Designing a minibinder for a SnoaL-like protein

How does a small helical protein hold on to a surface made of exposed backbone and mixed charges? This site on a SnoaL-like domain-containing protein offers a glycine- and proline-bearing loop, a turn between strands with an arginine nearby, and an acidic helix. Any polar group that a binder covers here gives up water and needs a partner in return.

The target sequence is: MGISNETVRRIFSHLESGSGDAFFRHVADDVDWTVQGTHPLAGRYRSKQDFHAHTFARLNRVLPGGTQLHVESVLTDGDWAVVELRSHATAMNGMRFDNRYCWVMRFANEVIVEVRAYLDSALVQELIDENEG

The starting binder, of 83 residues, is: GKSLKGLSREEQIDELAERAVDGVEEAAREEDEGFELSEDEREKLKEILKERFERVNLEKVEKRLKRNAKAWYEDLMSGKIKV

Co-folded model of the target and the binder:
Amino acid sequence: MGISNETVRRIFSHLESGSGDAFFRHVADDVDWTVQGTHPLAGRYRSKQDFHAHTFARLNRVLPGGTQLHVESVLTDGDWAVVELRSHATAMNGMRFDNRYCWVMRFANEVIVEVRAYLDSALVQELIDENEG
Amino acid sequence: GKSLKGLSREEQIDELAERAVDGVEEAAREEDEGFELSEDEREKLKEILKERFERVNLEKVEKRLKRNAKAWYEDLMSGKIKV
């Protein structure tokens, strides 16, 4: 039996409500999380702490009003899920960070253990270039 | 607008934050003709934006001011910016 669509939506509702801590309780400490692309946030992260520090925490420093995330779709197959997201945020310099994401994830017992994340790399590059001093 | 040439970085931040507040009022008036920030609200918004501009590329702020002012107006109305 695999991960259900309902369970994935429940887990991701934490991101939609701004409860990042609650969301990350569903991520394995040793998660294998690849952020695709060549932008500054790209890389393969082998722990939740490294992933969070290099991505969410770094972004939060240049997105002072926080990031509103919305789930656009959820597909499930066995232990795998694909979640499409969009963000809504405003950076320090006023640019919108309205990015779009596709996260391909593997679950074990309702815990995310592997992620391959696709996103608009050009927007991330622009955000970092214009707002990280 | 007024040239930023010759100004220190701090003077540029002050000028751009002032223009940004003006831009927020202009953006707001496109939806509510009577919209006006009080002097206290203007001062608080200006101080918030000056802090945000401390480490950003100021040339990009100037070039994109009108577009970005709409984003600040929307954040003000949604409560993401509190004055």

All structures and binding outcomes here come from computation, not experiment. Each design is compared with the parent sequence, meaning the best so far, and every change is made in the binder.

Q: Asp75, in helix 3, hydrogen-bonds to target Thr90 and forms a salt bridge with target Arg96. If the parent sequence acquires D75Q, which way would binding move?

A: Sharply downward, the prediction says, with no reliable docking. Glutamine is longer and neutral, so this parent may depend on the lost charge pair.

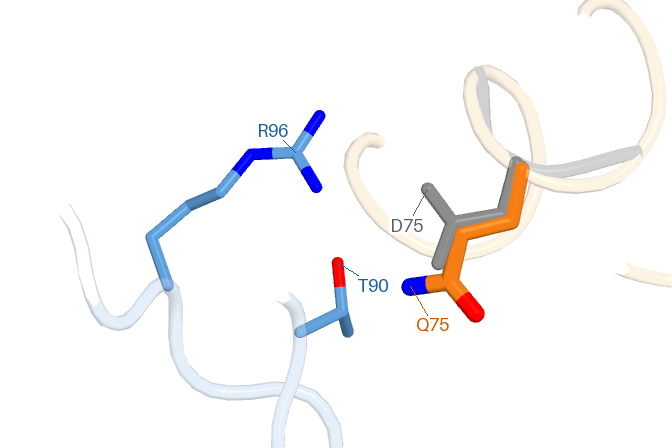
D75Q is overlaid on the parent pose near target Thr90 and Arg96, with the old side chain gray, the new one orange and target residues blue. The close-ups each come from a single predicted structure, whose polar contacts are dashed; the text follows the consensus of the predictions, so the two can differ.

Q: Trp72, in helix 3, rests against target Asn93 and Gly94. How does predicted affinity respond to W72L?

A: It falls steeply, and the binder's placement becomes uncertain. Leucine covers less of the turn, which may matter with the rest of this sequence as it is.

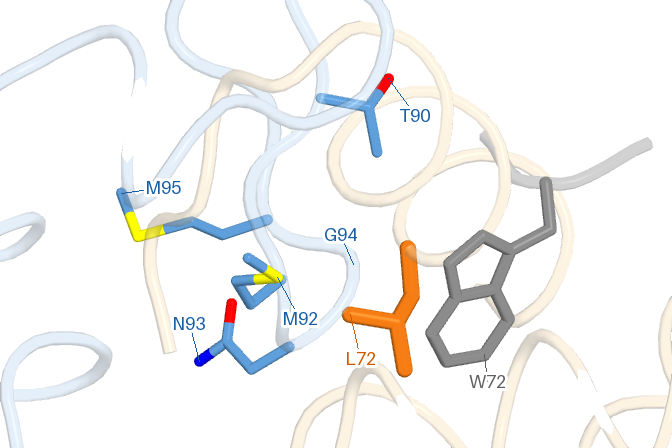
W72L is overlaid on the parent pose beside target Asn93 and Gly94.

Q: Glu74, in helix 3, also pairs with target Arg96. Is this binder improved by E74K?

A: It appears not; predicted binding worsens. Lys74 finds no lasting partner, probably because a positive charge now faces another.

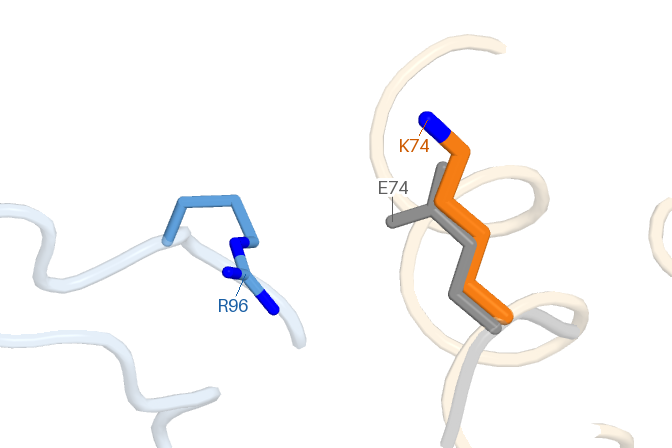
E74K is shown with target Arg96.

Q: In helix 2, Arg52 lies against target Pro64 and Met92, while Phe53 grazes target Met92 and Asn93. Arg64, in helix 3, pairs with target Glu126 and Glu130. Does R52K + F53L + R64I + E74K, which also alters the partner of target Arg96, reduce binding?

A: Yes, greatly in the model, which gives no dependable complex. Losing charge pairs on both sides of the site is a plausible cause, though the changes cannot be separated.

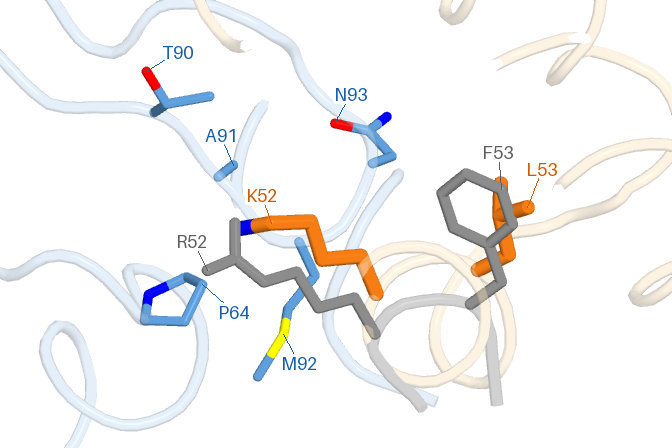
R52K + F53L is overlaid on the parent pose near target Pro64, Met92 and Asn93.

Q: R52H + R64I + W72Y + E74L replaces residues touching the target's Pro64 loop, acidic helix, turn and Arg96, respectively. Is it better, worse or equivalent?

A: It is a far worse predicted binder, with no settled position. Isoleucine and leucine cannot form salt bridges, which may be part of the reason.

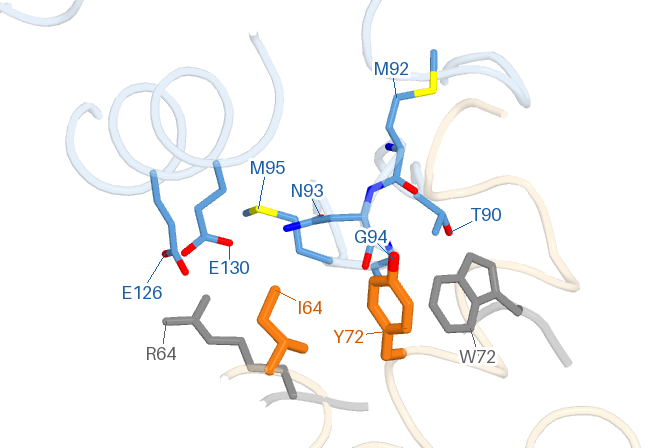
W72Y + R64I is overlaid on the parent pose near target Asn93, Gly94, Glu126 and Glu130.

Q: Lys60, in helix 3, leans on target Glu130. Is R52F + F53Y + K60E + D75A, which also alters the contacts with target Met92, Thr90 and Arg96, likely to strengthen binding?

A: No, predicted binding is much weaker and the docking unreliable. Glu60 would put acid beside acid, and Ala75 has no polar group to offer, but neither is tested alone.

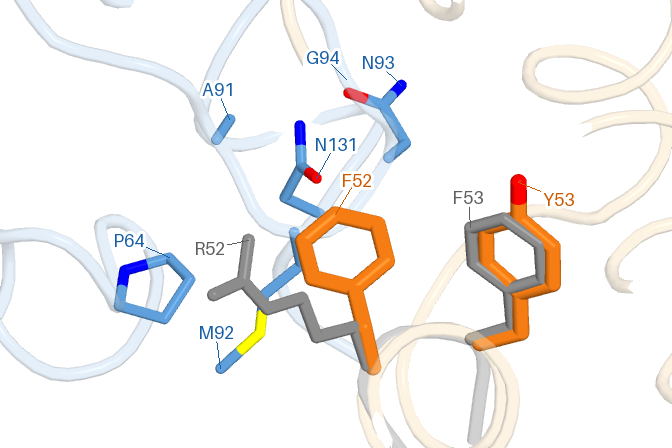
R52F + F53Y is overlaid on the parent pose near target Pro64, Met92 and Asn93.

Q: Phe53 only brushes target Met92 and Asn93. Where would F53V send binding?

A: Far downward, most likely, as no convincing complex emerges. So light a contact hardly explains this; perhaps the ring supports the binder's own fold.

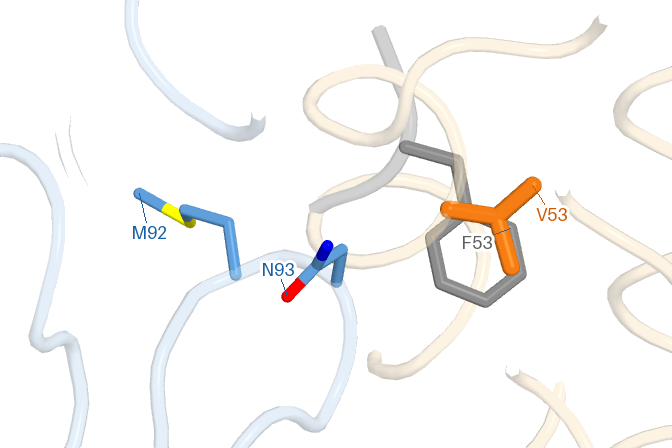
F53V is overlaid on the parent pose beside target Met92 and Asn93.

Q: R52Y + R64F + E74M + D75N alters the residue against target Pro64 and the partners of target Glu126, Glu130 and Arg96. What happens to predicted affinity?

A: It drops heavily, and the binding mode is unresolved. Every replacement is neutral, so the design probably loses its electrostatic match to the site.

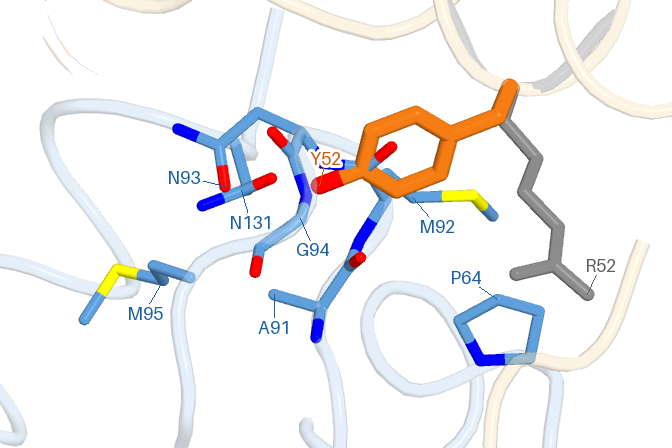
R52Y is overlaid on the parent pose near target Pro64 and Met92.

Q: Val56, in the loop between helices 2 and 3, nestles against target Met92, Asn93 and Asn131. Does V56G improve the binder?

A: It appears not; predicted binding is far worse, with no trustworthy placement. Glycine probably leaves a gap and loosens the loop.

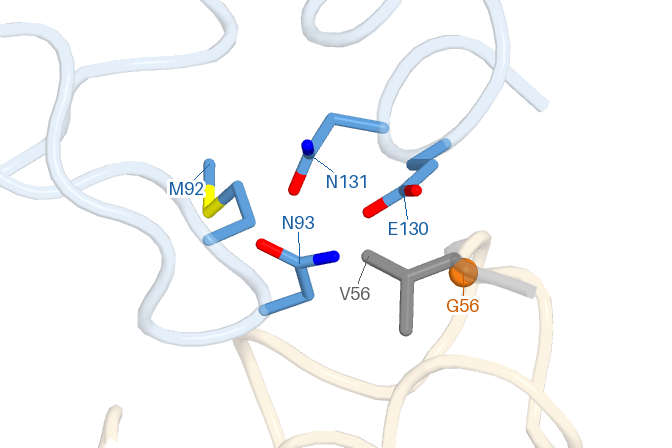
V56G is overlaid on the parent pose among target Met92, Asn93 and Asn131.

Q: Asn68, in helix 3, hydrogen-bonds to the backbone of target Asn93 and touches target Gly94. Does N68D reduce binding?

A: Yes, severely by prediction, and the docking is uncertain. Asparagine can donate a hydrogen bond to a backbone carbonyl, whereas the similarly shaped aspartate would probably repel it.

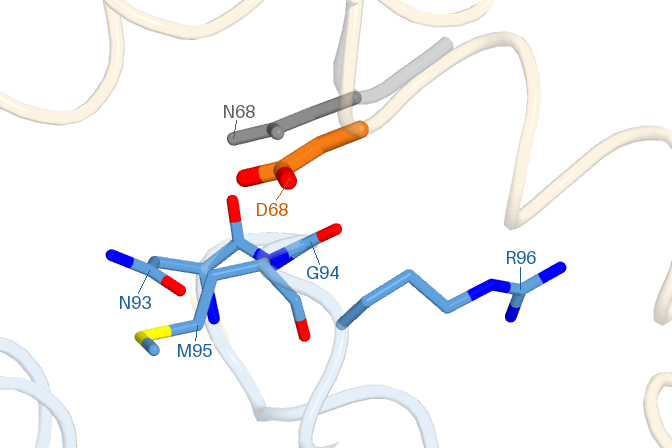
N68D is overlaid on the parent pose beside target Asn93 and Gly94.

Q: Ala27, in helix 1, has no regular target contact, and the loop residue Arg55 bonds backbone to backbone with target Gly133. Ala71, in helix 3, skims target Thr90, Gly94 and Arg96, while Asp75 holds Thr90 and Arg96. How does A27V + R55N + A71G + D75Q rate?

A: It is a better predicted binder and becomes the parent sequence. Val27 stays off the interface, Asn55 keeps the backbone bond, and Gly71 skims the same residues. Gln75 lies against target Thr90 and hydrogen-bonds to the backbone of target Pro64. Binder Asn68 gains contact with target Met95, and binder Lys80 with target Gly65.

Since D75Q alone does badly, its effect evidently depends on its companions. Gly71 might let helix 3 settle differently, but no single change can take the credit.

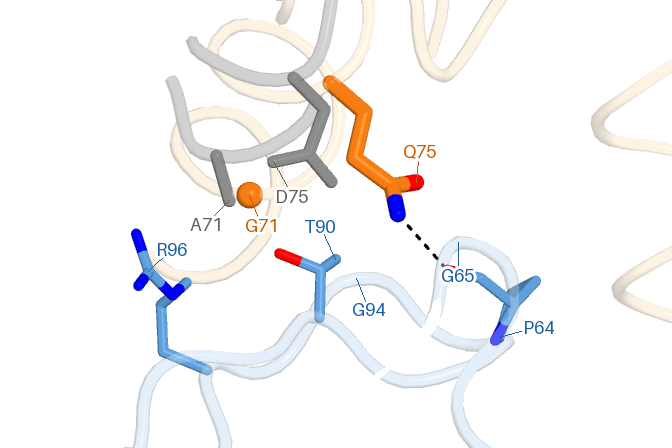
D75Q + A71G is shown with target Pro64, Gly65, Thr90, Gly94 and Arg96.

Q: In this parent, Arg67 of helix 3 pairs with target Glu126. Arg52, Lys60 and Glu74 still meet target Pro64, Glu130 and Arg96, respectively. Is R52Y + K60E + R67M + E74I likely to strengthen binding?

A: No, it probably weakens it greatly, leaving no credible modelled complex. Removing salt bridges while adding an acid near the acidic helix is a likely collective cause.

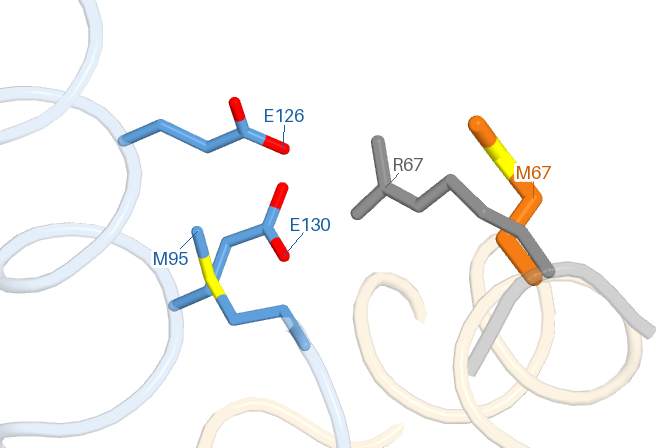
R67M is overlaid on the parent pose near target Met95, Glu126 and Glu130.

Q: Gln75 reaches the backbone of target Pro64 and rests on target Thr90. With Q75S, which way would binding move?

A: Downward, the model suggests. Ser75 only grazes Thr90, and binder Asn68 loses contact with target Met95. Serine seems too short to reach the loop.

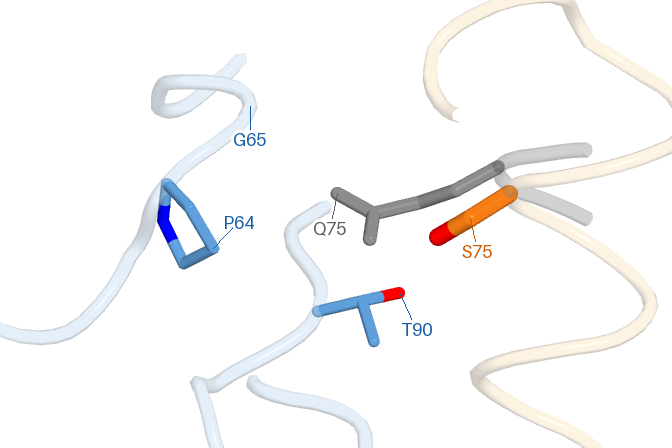
Q75S is shown with target Pro64, Gly65 and Thr90.

Q: Val61, in helix 3, now makes only slight contact with target Asn93. What does V61N do to predicted affinity?

A: It falls sharply. Asn61 hydrogen-bonds to target Asn93 and the backbone of target Glu130, but binder Val56 leaves Asn93, Lys60 leaves Glu130, and Gln75 loses its bond to target Pro64. The new bonds seem to pull the interface out of alignment.

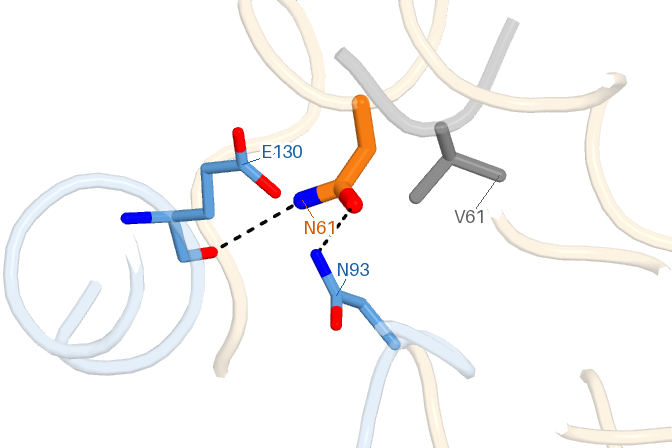
V61N is shown with target Asn93 and Glu130.

Q: Trp72 still covers target Asn93 and Gly94. Is the current parent improved by W72L?

A: It appears so; predicted binding rises, and this becomes the parent sequence. Leu72 keeps the Gly94 contact and binder Phe53 now settles against target Asn93, although binder Asn68 loses target Met95. The same change harms the starting design, so the smaller side chain may fit only once the intervening changes have adjusted the interface.

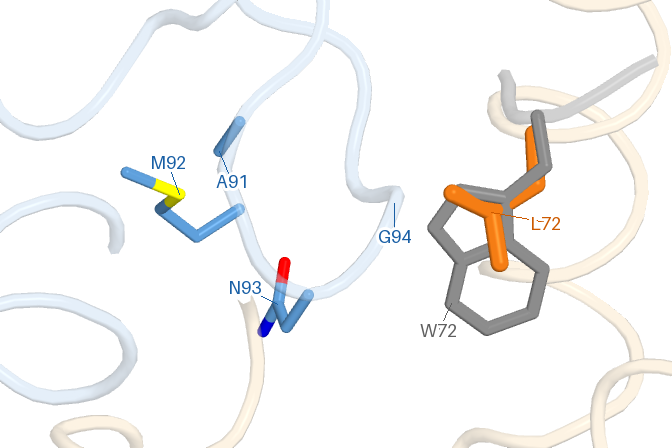
W72L is shown with target Met92, Asn93 and Gly94.

Q: Val61 remains at the fringe of target Asn93. Does V61L reduce binding?

A: No, predicted binding holds about level, and the parent sequence stays. Leu61 makes the same faint contact, suggesting room for either nonpolar residue.

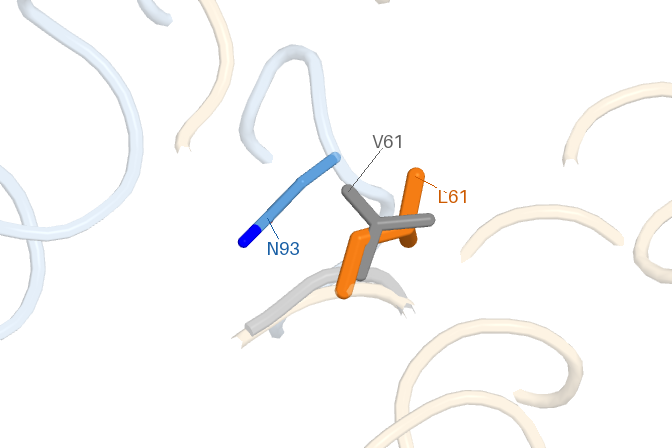
V61L is shown with target Asn93.

The best design overall carries A27V + R55N + A71G + W72L + D75Q. It is predicted to bind far better than the start, with a confidently modelled interface.

Its sequence is: GKSLKGLSREEQIDELAERAVDGVEEVAREEDEGFELSEDEREKLKEILKERFENVNLEKVEKRLKRNAKGLYEQLMSGKIKV

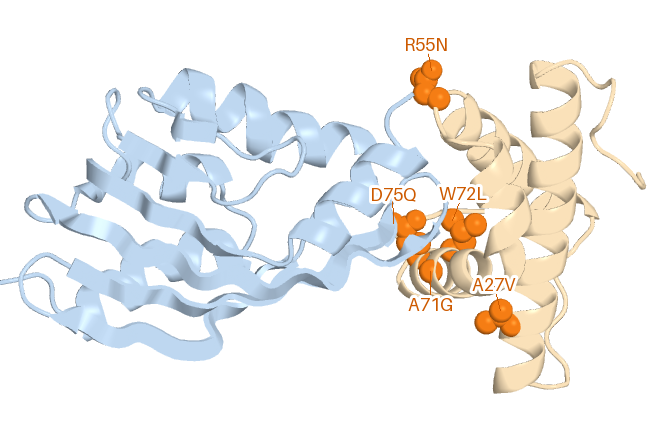
The final complex has the target in pale blue, the binder in pale orange and side chains that differ from the start as orange spheres.

For this target, the predictions favor matched charges on both sides of the site. Binder Lys60, Arg64 and Arg67 face the helix bearing target Glu126 and Glu130, while binder Glu74 pairs with target Arg96. Of these, only position 74 is tested alone. Arg52, against target Pro64 and Met92, is likewise replaced only in groups.

Around the target's turn, they favor nonpolar side chains: Phe53, Val56, valine or leucine at 61, and Leu72 once the other retained changes are present. Exposed target backbone takes hydrogen bonds from binder Asn68 at Asn93, Gln75 at Pro64 and Lys80 at Gly65. The binder's main chain at 55 and 57 pairs with that of target Gly133 and Glu130.

The predictions argue against lysine at 74, aspartate at 68, asparagine at 61, serine at 75, and shrinking 53 or 56. They also favor judging each change in context, since D75Q and W72L each harm the starting sequence yet both belong to the best design.